# Side-chain swaps in a minibinder against an S18 acetyltransferase

The target is [ribosomal protein S18]-alanine N-acetyltransferase from Paracoccaceae.

Target sequence: MMQPGVHVSAVPGCFAMGRLVLDELEILTVACAVEAQRRGLARQVMLSLFEPSAVLGARSVFLEVAADNVPALGLYKSLEFEQVGRRSGYYQRRDGTKCDALILRKSLT

Starting binder: SELEDLFNISIYFGGKPIPLSPETKRKMIKLINTPKGRRELRKVLEKVIAGEIKSAKEFLKAFKEAAKRFEKQ

The two are predicted to dock like this:
Amino acid sequence: MMQPGVHVSAVPGCFAMGRLVLDELEILTVACAVEAQRRGLARQVMLSLFEPSAVLGARSVFLEVAADNVPALGLYKSLEFEQVGRRSGYYQRRDGTKCDALILRKSLT
Amino acid sequence: SELEDLFNISIYFGGKPIPLSPETKRKMIKLINTPKGRRELRKVLEKVIAGEIKSAKEFLKAFKEAAKRFEKQ
Repeated sequence: MMQPGVHVSAVPGCFAMGRLVLDELEILTVACAVEAQRRGLARQVMLSLFEPSAVLGARSVFLEVAADNVPALGLYKSLEFEQVGRRSGYYQRRDGTKCDALILRKSLT
Repeated sequence: SELEDLFNISIYFGGKPIPLSPETKRKMIKLINTPKGRRELRKVLEKVIAGEIKSAKEFLKAFKEAAKRFEKQ
């Protein structure tokens, strides 16, 4: 039975927050202190969010990320996310240049 | 509008769910659905990043304290 709601997963130094609507979990934020990130805790809180969401009926996870955010892209690749879309010029930088948003998706089935 | 019916909340620490009474859950949902309440929630998450919250019990206590501050209007 799907239940719309907010899911928060934490460990010391790191948290992730997602919103489950229908059968999709949208990752709203991931935040991790540098030392916790070096210990792989960002990956751990993400997995701890995915697994209970799958039990609750989530079939996929999606998120948006800046195309130039190399550390985040590396994390999401390690979690087997795939690019399914792109929003051209979605972010605007201080110097007037723009950056695309990538839409990433992971299957939980 | 009944935004509470559209939102539920589940919290996890160390990969394990923290049991929430129905009353506690309703208070947390009200917290997340207002700008003032979300500012109180942000304080909890900042404590997590700072390493001040090290257990499920501490995490739940911080949420309950945030709900109390919100209820004082």

All structures and binding outcomes here are computed rather than measured, so they may be mistaken.

## The paired strand and its neighbours

Design 1 applies Y12F/L45E to the starting binder, the first parent. Binder Tyr12, on the strand, hydrogen-bonds to target His7 and lies against target Ser9 and Pro52; binder Leu45, in helix 2, touches target Phe15. Predicted binding is about unchanged, and the parent stays. Binder Phe12 loses target His7 but keeps its other contacts, while binder Glu45 meets target Phe15 and Ala31. The tyrosine hydroxyl seems dispensable, though new packing elsewhere may compensate.

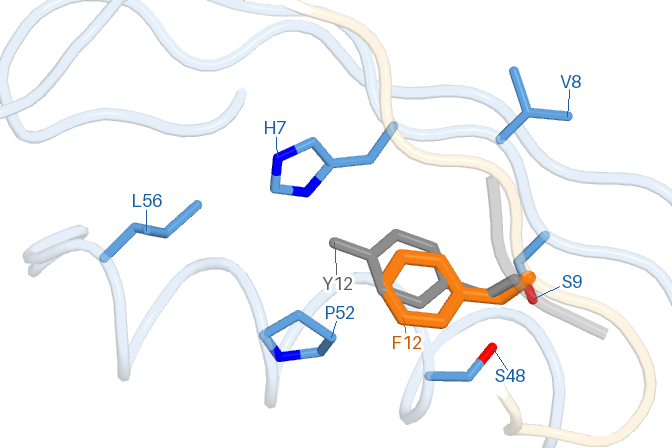
Y12F near target His7, Ser9 and Pro52, with the old side chain gray, the new one orange and target residues blue. These views use one predicted model apiece and draw its polar contacts as dashes; some don't hold up in repeat predictions, and the text doesn't count them.

Design 2, F7Y/F59V, changes a loop residue touching target Val6 and a helix 3 residue touching target Ala10. It comes out far behind in the prediction. Binder Tyr7 shifts to target Gln3 and Pro4, and binder Val59 has no stable partner on the target. Valine may be too short to replace the ring, but neither swap is tested alone.

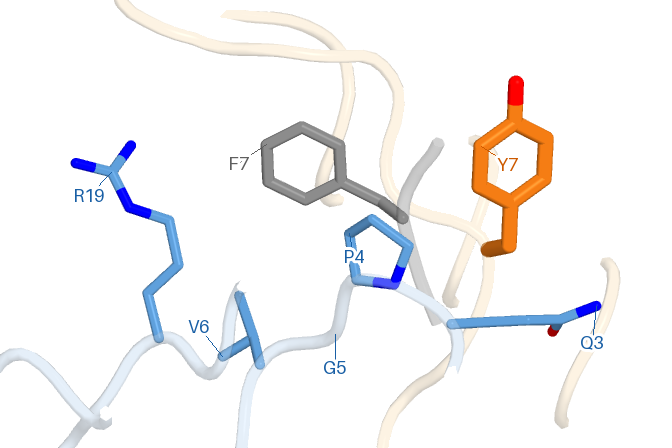
F7Y beside target Gln3, Pro4 and Val6.

Design 3 is F7Y/Y12L, replacing the rings that rest on target Val6 and on target His7, Ser9 and Pro52. The modelled interface deteriorates sharply. Binder Leu12 keeps its backbone hydrogen bonds but packs only against target Ser9, and binder Tyr7 just grazes target Pro4. Leucine probably cannot cover the surface that a flat ring spans.

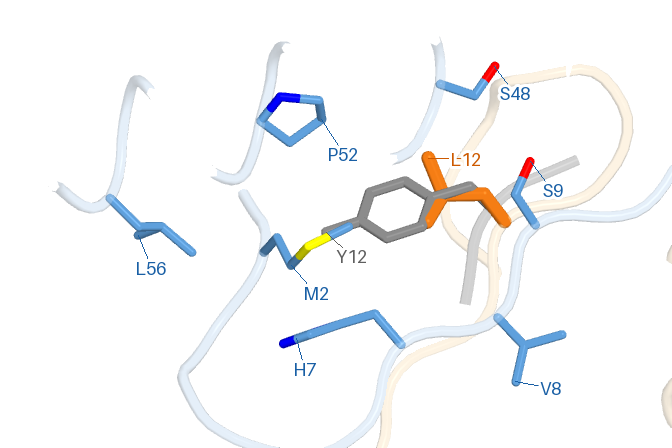
Y12L among target His7, Ser9 and Pro52.

In design 4, N8L/Y12N, both old residues pair with the target's backbone: binder Asn8 with target Pro4 and Val6, binder Tyr12 with target Val8 and Ala10. It is predicted to bind much more weakly. No reliable placement emerges, so new contacts cannot be read. Losing the ring at position 12 is one plausible cause.

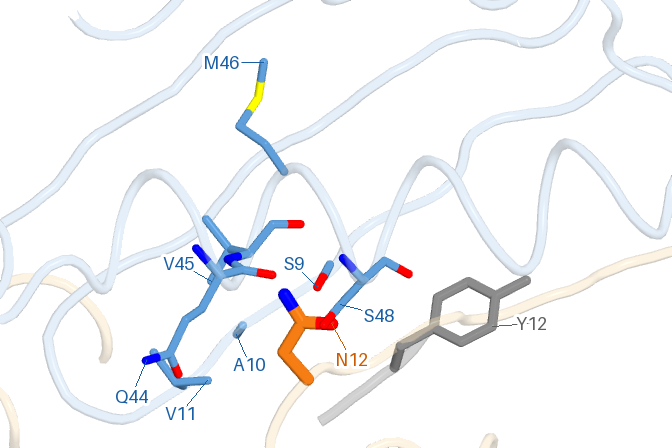
Y12N laid onto the parent's pose, near target Ser9, Ala10 and Ser48.

## Where the strand and helices meet the target

Design 5 makes S10E/V48M. Binder Ser10 pairs with target Val6 and Val8 and touches target His7; binder Val48, in helix 2, sits against target Ala10, Cys14 and Phe15. The prediction puts it far behind, with no trustworthy pose. Both new side chains are longer and might crowd sites where the backbones come close.

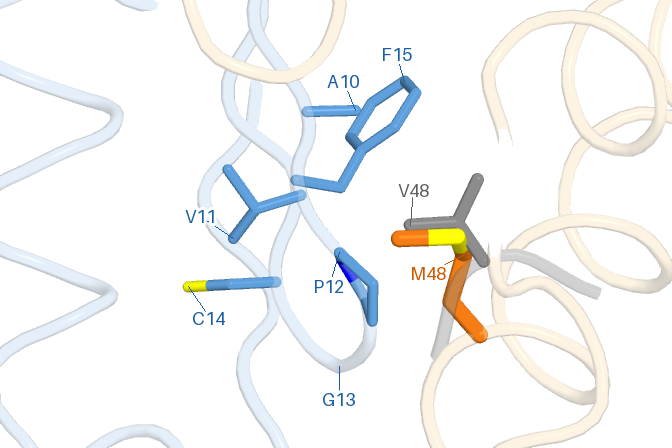
V48M beside target Ala10, Cys14 and Phe15.

Design 6, N8L/L45Y, replaces the asparagine paired with target Pro4 and Val6 and the leucine on target Phe15. Expected binding is much weaker, and the binder's position is uncertain. Both designs containing N8L fare badly, so asparagine may help shape the start of the strand, although each carries another swap.

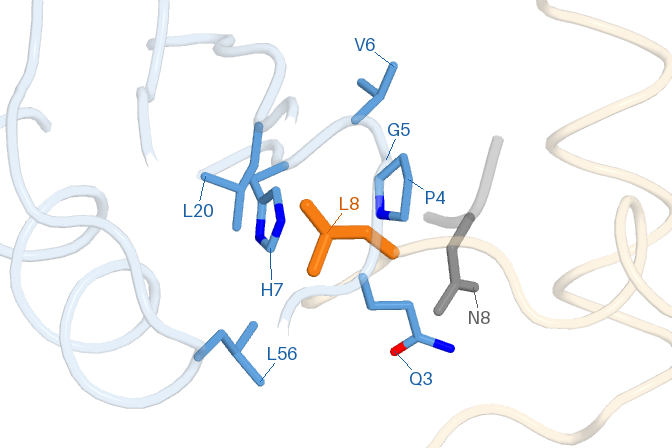
N8L overlaid on the parent's pose, by target Pro4, Gly5 and Val6.

Design 7, G14V/F59M, alters two neighbours of target Ala10: binder Gly14 bonds to its backbone from a loop, and binder Phe59 packs against it. The modelled interface deteriorates. Both replacements preserve those contacts, while contacts elsewhere with target His7 and Cys14 disappear. Valine may restrict a bend that glycine allows.

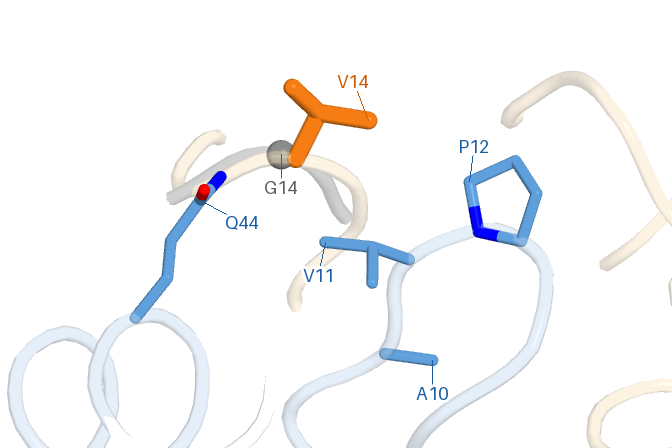
G14V near target Ala10, Val11 and Pro12.

Design 8 carries F13I/L45M. Binder Phe13, at the end of the strand, covers target Ala10, Val11 and Pro12, and binder Leu45 meets target Phe15. This design is predicted to bind far more weakly and cannot be placed with confidence. Isoleucine may lack the broad face that suits stacking against proline.

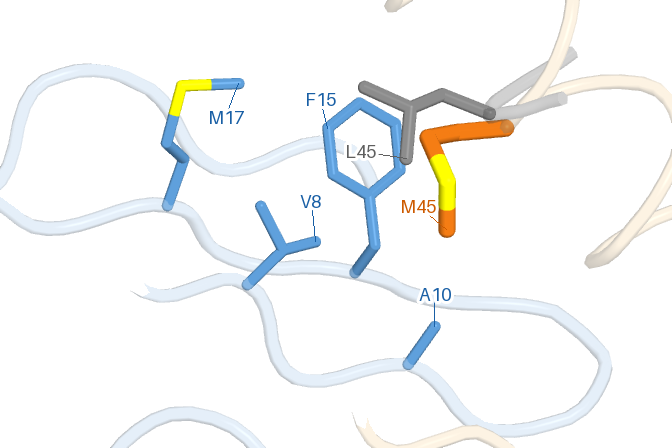
L45M beside target Phe15 and Met17.

Design 9, F7L/Y12L, puts leucines in place of the rings touching target Val6 and target His7, Ser9 and Pro52. It falls far behind in the prediction, and its docking is unresolved. Together with designs 3 and 4, it suggests that binder position 12 prefers an aromatic side chain.

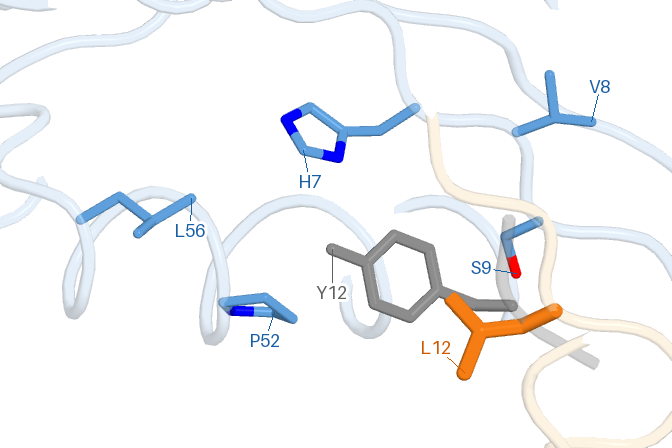
Y12L with target His7, Val8, Ser9 and Pro52.

Design 10, Y12F/F59I, removes the hydroxyl from the tyrosine bonded to target His7 and changes the helix 3 ring on target Ala10. Predicted binding weakens. Binder Phe12 still meets target Ser9 and Pro52, but binder Ile59 hardly reaches target Ala10. Since design 1 tolerates Y12F, position 59 is the likelier cause.

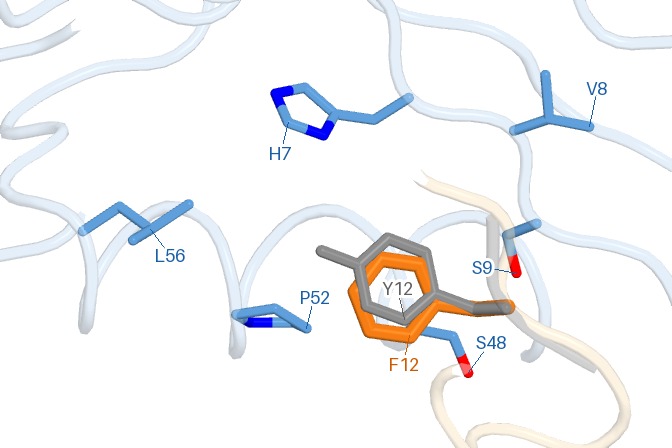
Y12F near target Ser9, Ser48 and Pro52.

Design 11 makes two strand swaps, I9K/F13L. Binder Ile9 only brushes target Val6, whereas binder Phe13 lies along target Ala10 to Pro12. The modelled interface deteriorates greatly, leaving no dependable pose. Lysine could bring charge into nonpolar surroundings, and the ring at position 13 is again missing.

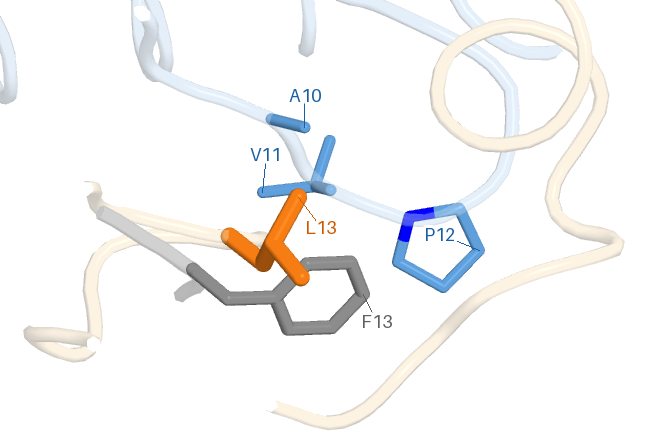
F13L placed on the parent's pose, beside target Ala10, Val11 and Pro12.

Design 12, I9S/I49A, shortens two isoleucines: one grazes target Val6, and the other, in helix 2, contacts target Phe15, Ala31 and Cys32. It is predicted to bind much more weakly. The complex is too uncertain to interpret, though the loss of hydrophobic bulk may loosen both fold and interface. The starting binder is still the parent.

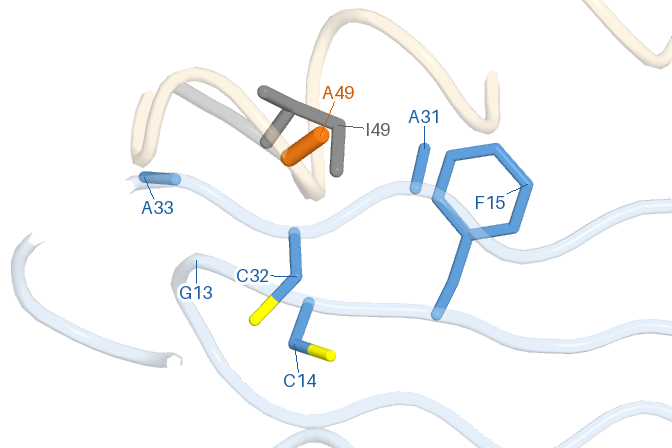
I49A near target Phe15, Ala31 and Cys32.

Design 13 is F13W/L41R. Binder Phe13 covers target Ala10, Val11 and Pro12, while binder Leu41, in helix 2, skims target Met17. The design comes out ahead in the prediction and becomes the parent, carrying both swaps forward. Binder Trp13 covers the same residues, and binder Arg41 makes no lasting contact. Binder Ile49 trades target Phe15 for target Cys14 and Ala33, binder Phe59 gains target Val8, and binder Tyr12 releases target His7. A broader ring at position 13 plausibly helps, consistent with the poor results for isoleucine and leucine, but its effect is not isolated.

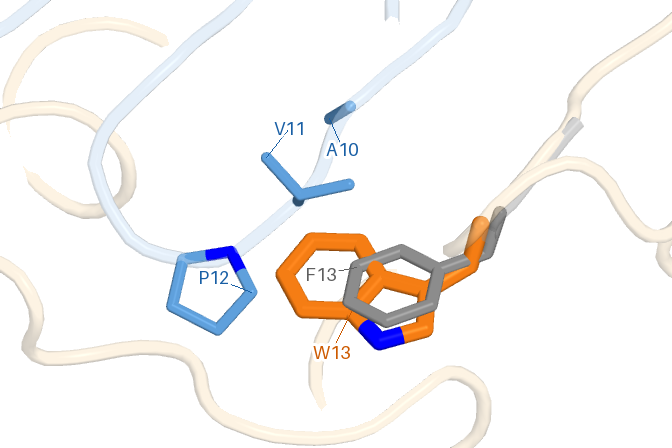
F13W against target Ala10, Val11 and Pro12.

## The flanks, around target Val6 and Ala31

Design 14 adds F7K/I49A to the new parent, in which binder Phe7 touches target Pro4 and binder Ile49 touches target Cys14, Ala31 and Ala33. Modelled binding is weaker. Binder Lys7 finds no steady partner, binder Ala49 reaches only target Phe15, and binder Asn8 loses its bond to target Pro4. Reduced packing on both flanks probably contributes.

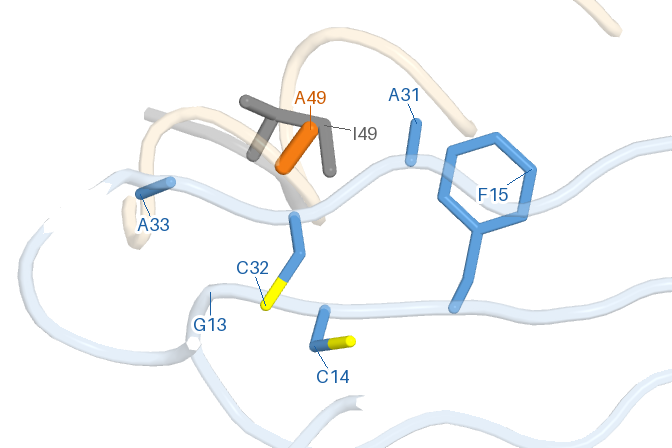
I49A among target Cys14, Phe15, Ala31 and Ala33.

Design 15, I9M/I32L, changes two residues near target Val6: binder Ile9 brushes it, and binder Ile32 presses on it from helix 1. The prediction is essentially level, so neither swap is kept. Binder Met9 lightly touches target Val6 and His7, binder Leu32 meets target Val6 and Val8, and binder Ser10 gains a hydrogen bond to target His7. Similar size and chemistry may explain the tolerance; the added contacts bring no evident benefit.

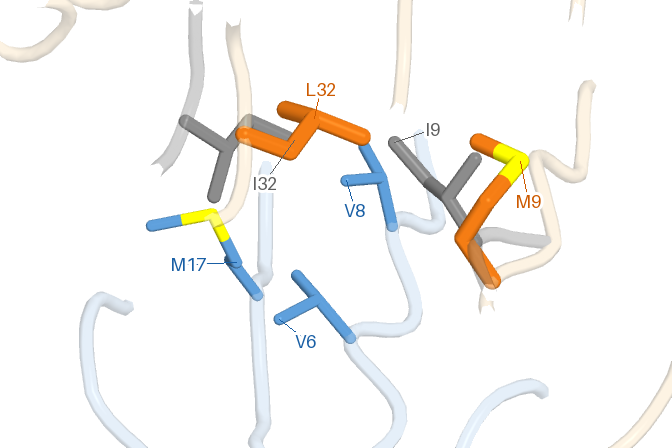
I9M/I32L around target Val6, Val8 and Met17.

Design 16 swaps the same neighbours of target Val6 with I9W/I32M. The modelled interface deteriorates severely. Binder Trp9 lies against target Val6 and Val8, and binder Met32 retains target Val6, but binder Val48 and Ile49 both lose target Cys14. The bulky indole may displace the helices even as it gains contacts of its own.

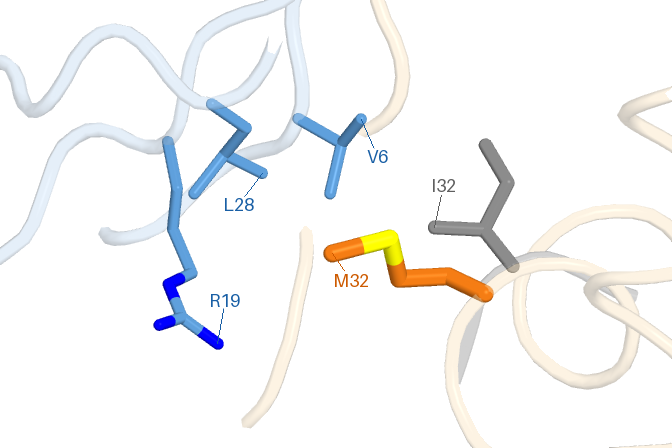
I32M near target Val6, Arg19 and Leu28.

Design 17 makes I49V/F63Y. Binder Ile49 contacts target Cys14, Ala31 and Ala33, and binder Phe63, in helix 3, rests on target Val8. It comes out behind in the prediction. Binder Val49 no longer reaches target Cys14, and binder Tyr63 only skims target Val8 and Met17. A shorter side chain, a hydroxyl in a nonpolar spot, or both could be responsible.

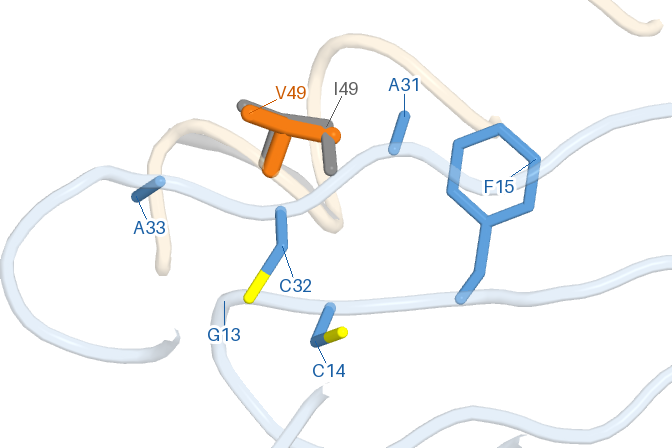
I49V beside target Cys14, Ala31 and Ala33.

Design 18 is L6I/I32A. Binder Leu6, in the loop before the strand, grazes target Gln3 and Pro4, while binder Ile32 touches target Val6. It is predicted to bind more tightly, and both swaps are kept. Binder Ile6 now packs against target Pro4 and Val6, while binder Ala32 has no stable target contact. Binder Phe7 gains target Gln3 and a backbone bond to target Pro4, although some helix contacts with target Val8 and Phe15 go. Alanine may leave room for the loop to settle, but the two effects cannot be separated.

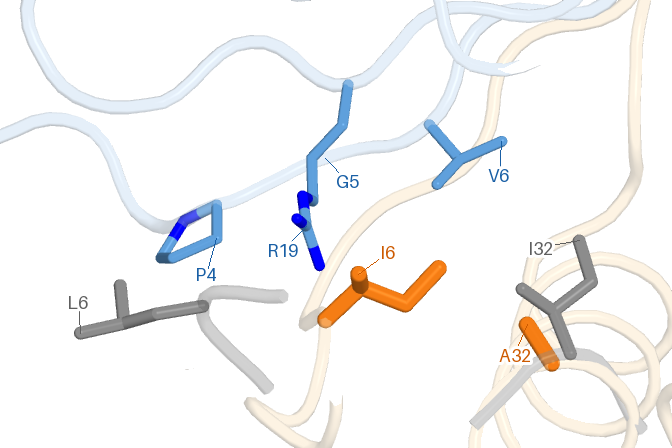
L6I/I32A near target Pro4 and Val6, with the old binder laid onto the new pose.

## The whole interface

The best design is design 18, carrying L6I/F13W/I32A/L41R. It has a confidently modelled interface and is predicted to bind far more tightly than the starting binder.

Final binder: SELEDIFNISIYWGGKPIPLSPETKRKMIKLANTPKGRRERRKVLEKVIAGEIKSAKEFLKAFKEAAKRFEKQ

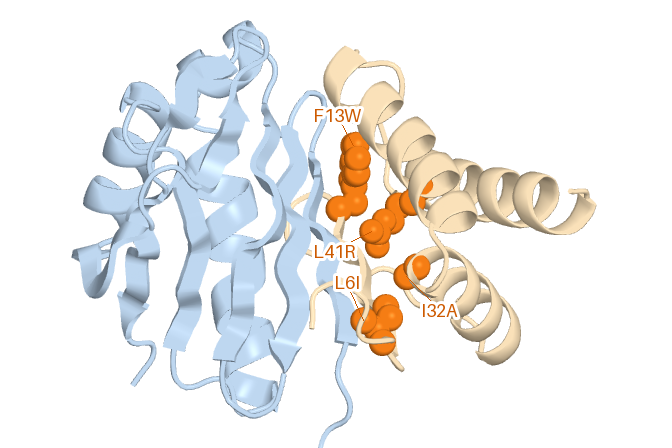
The final complex, with the target pale blue, the binder pale orange and side chains changed from the start as orange spheres.

The predictions favor a binder whose positions 8, 10, 12 and 14 pair by backbone hydrogen bonds along target Pro4 to Ala10, retaining Asn8, Ser10 and Gly14 on the binder. They favor tyrosine or phenylalanine at 12, over target Ser9 and Pro52, and a broad ring at 13, over target Ala10 to Pro12. The favored tryptophan arrives together with binder Arg41, which touches target Met17 in the final model.

On one flank, the preferred binder combination is Ile6 and Phe7 near target Pro4, with a small residue at 32. On the other, binder Val48, Ile49 and Phe59 supply nonpolar packing around target Ala10, Cys14, Phe15 and Ala31, while position 45 tolerates glutamate.

The predictions disfavor removing rings at binder positions 7, 12, 13 or 59, shortening position 49, and placing a polar or very bulky residue at 9. Because every design changes two residues, each of these preferences remains an inference.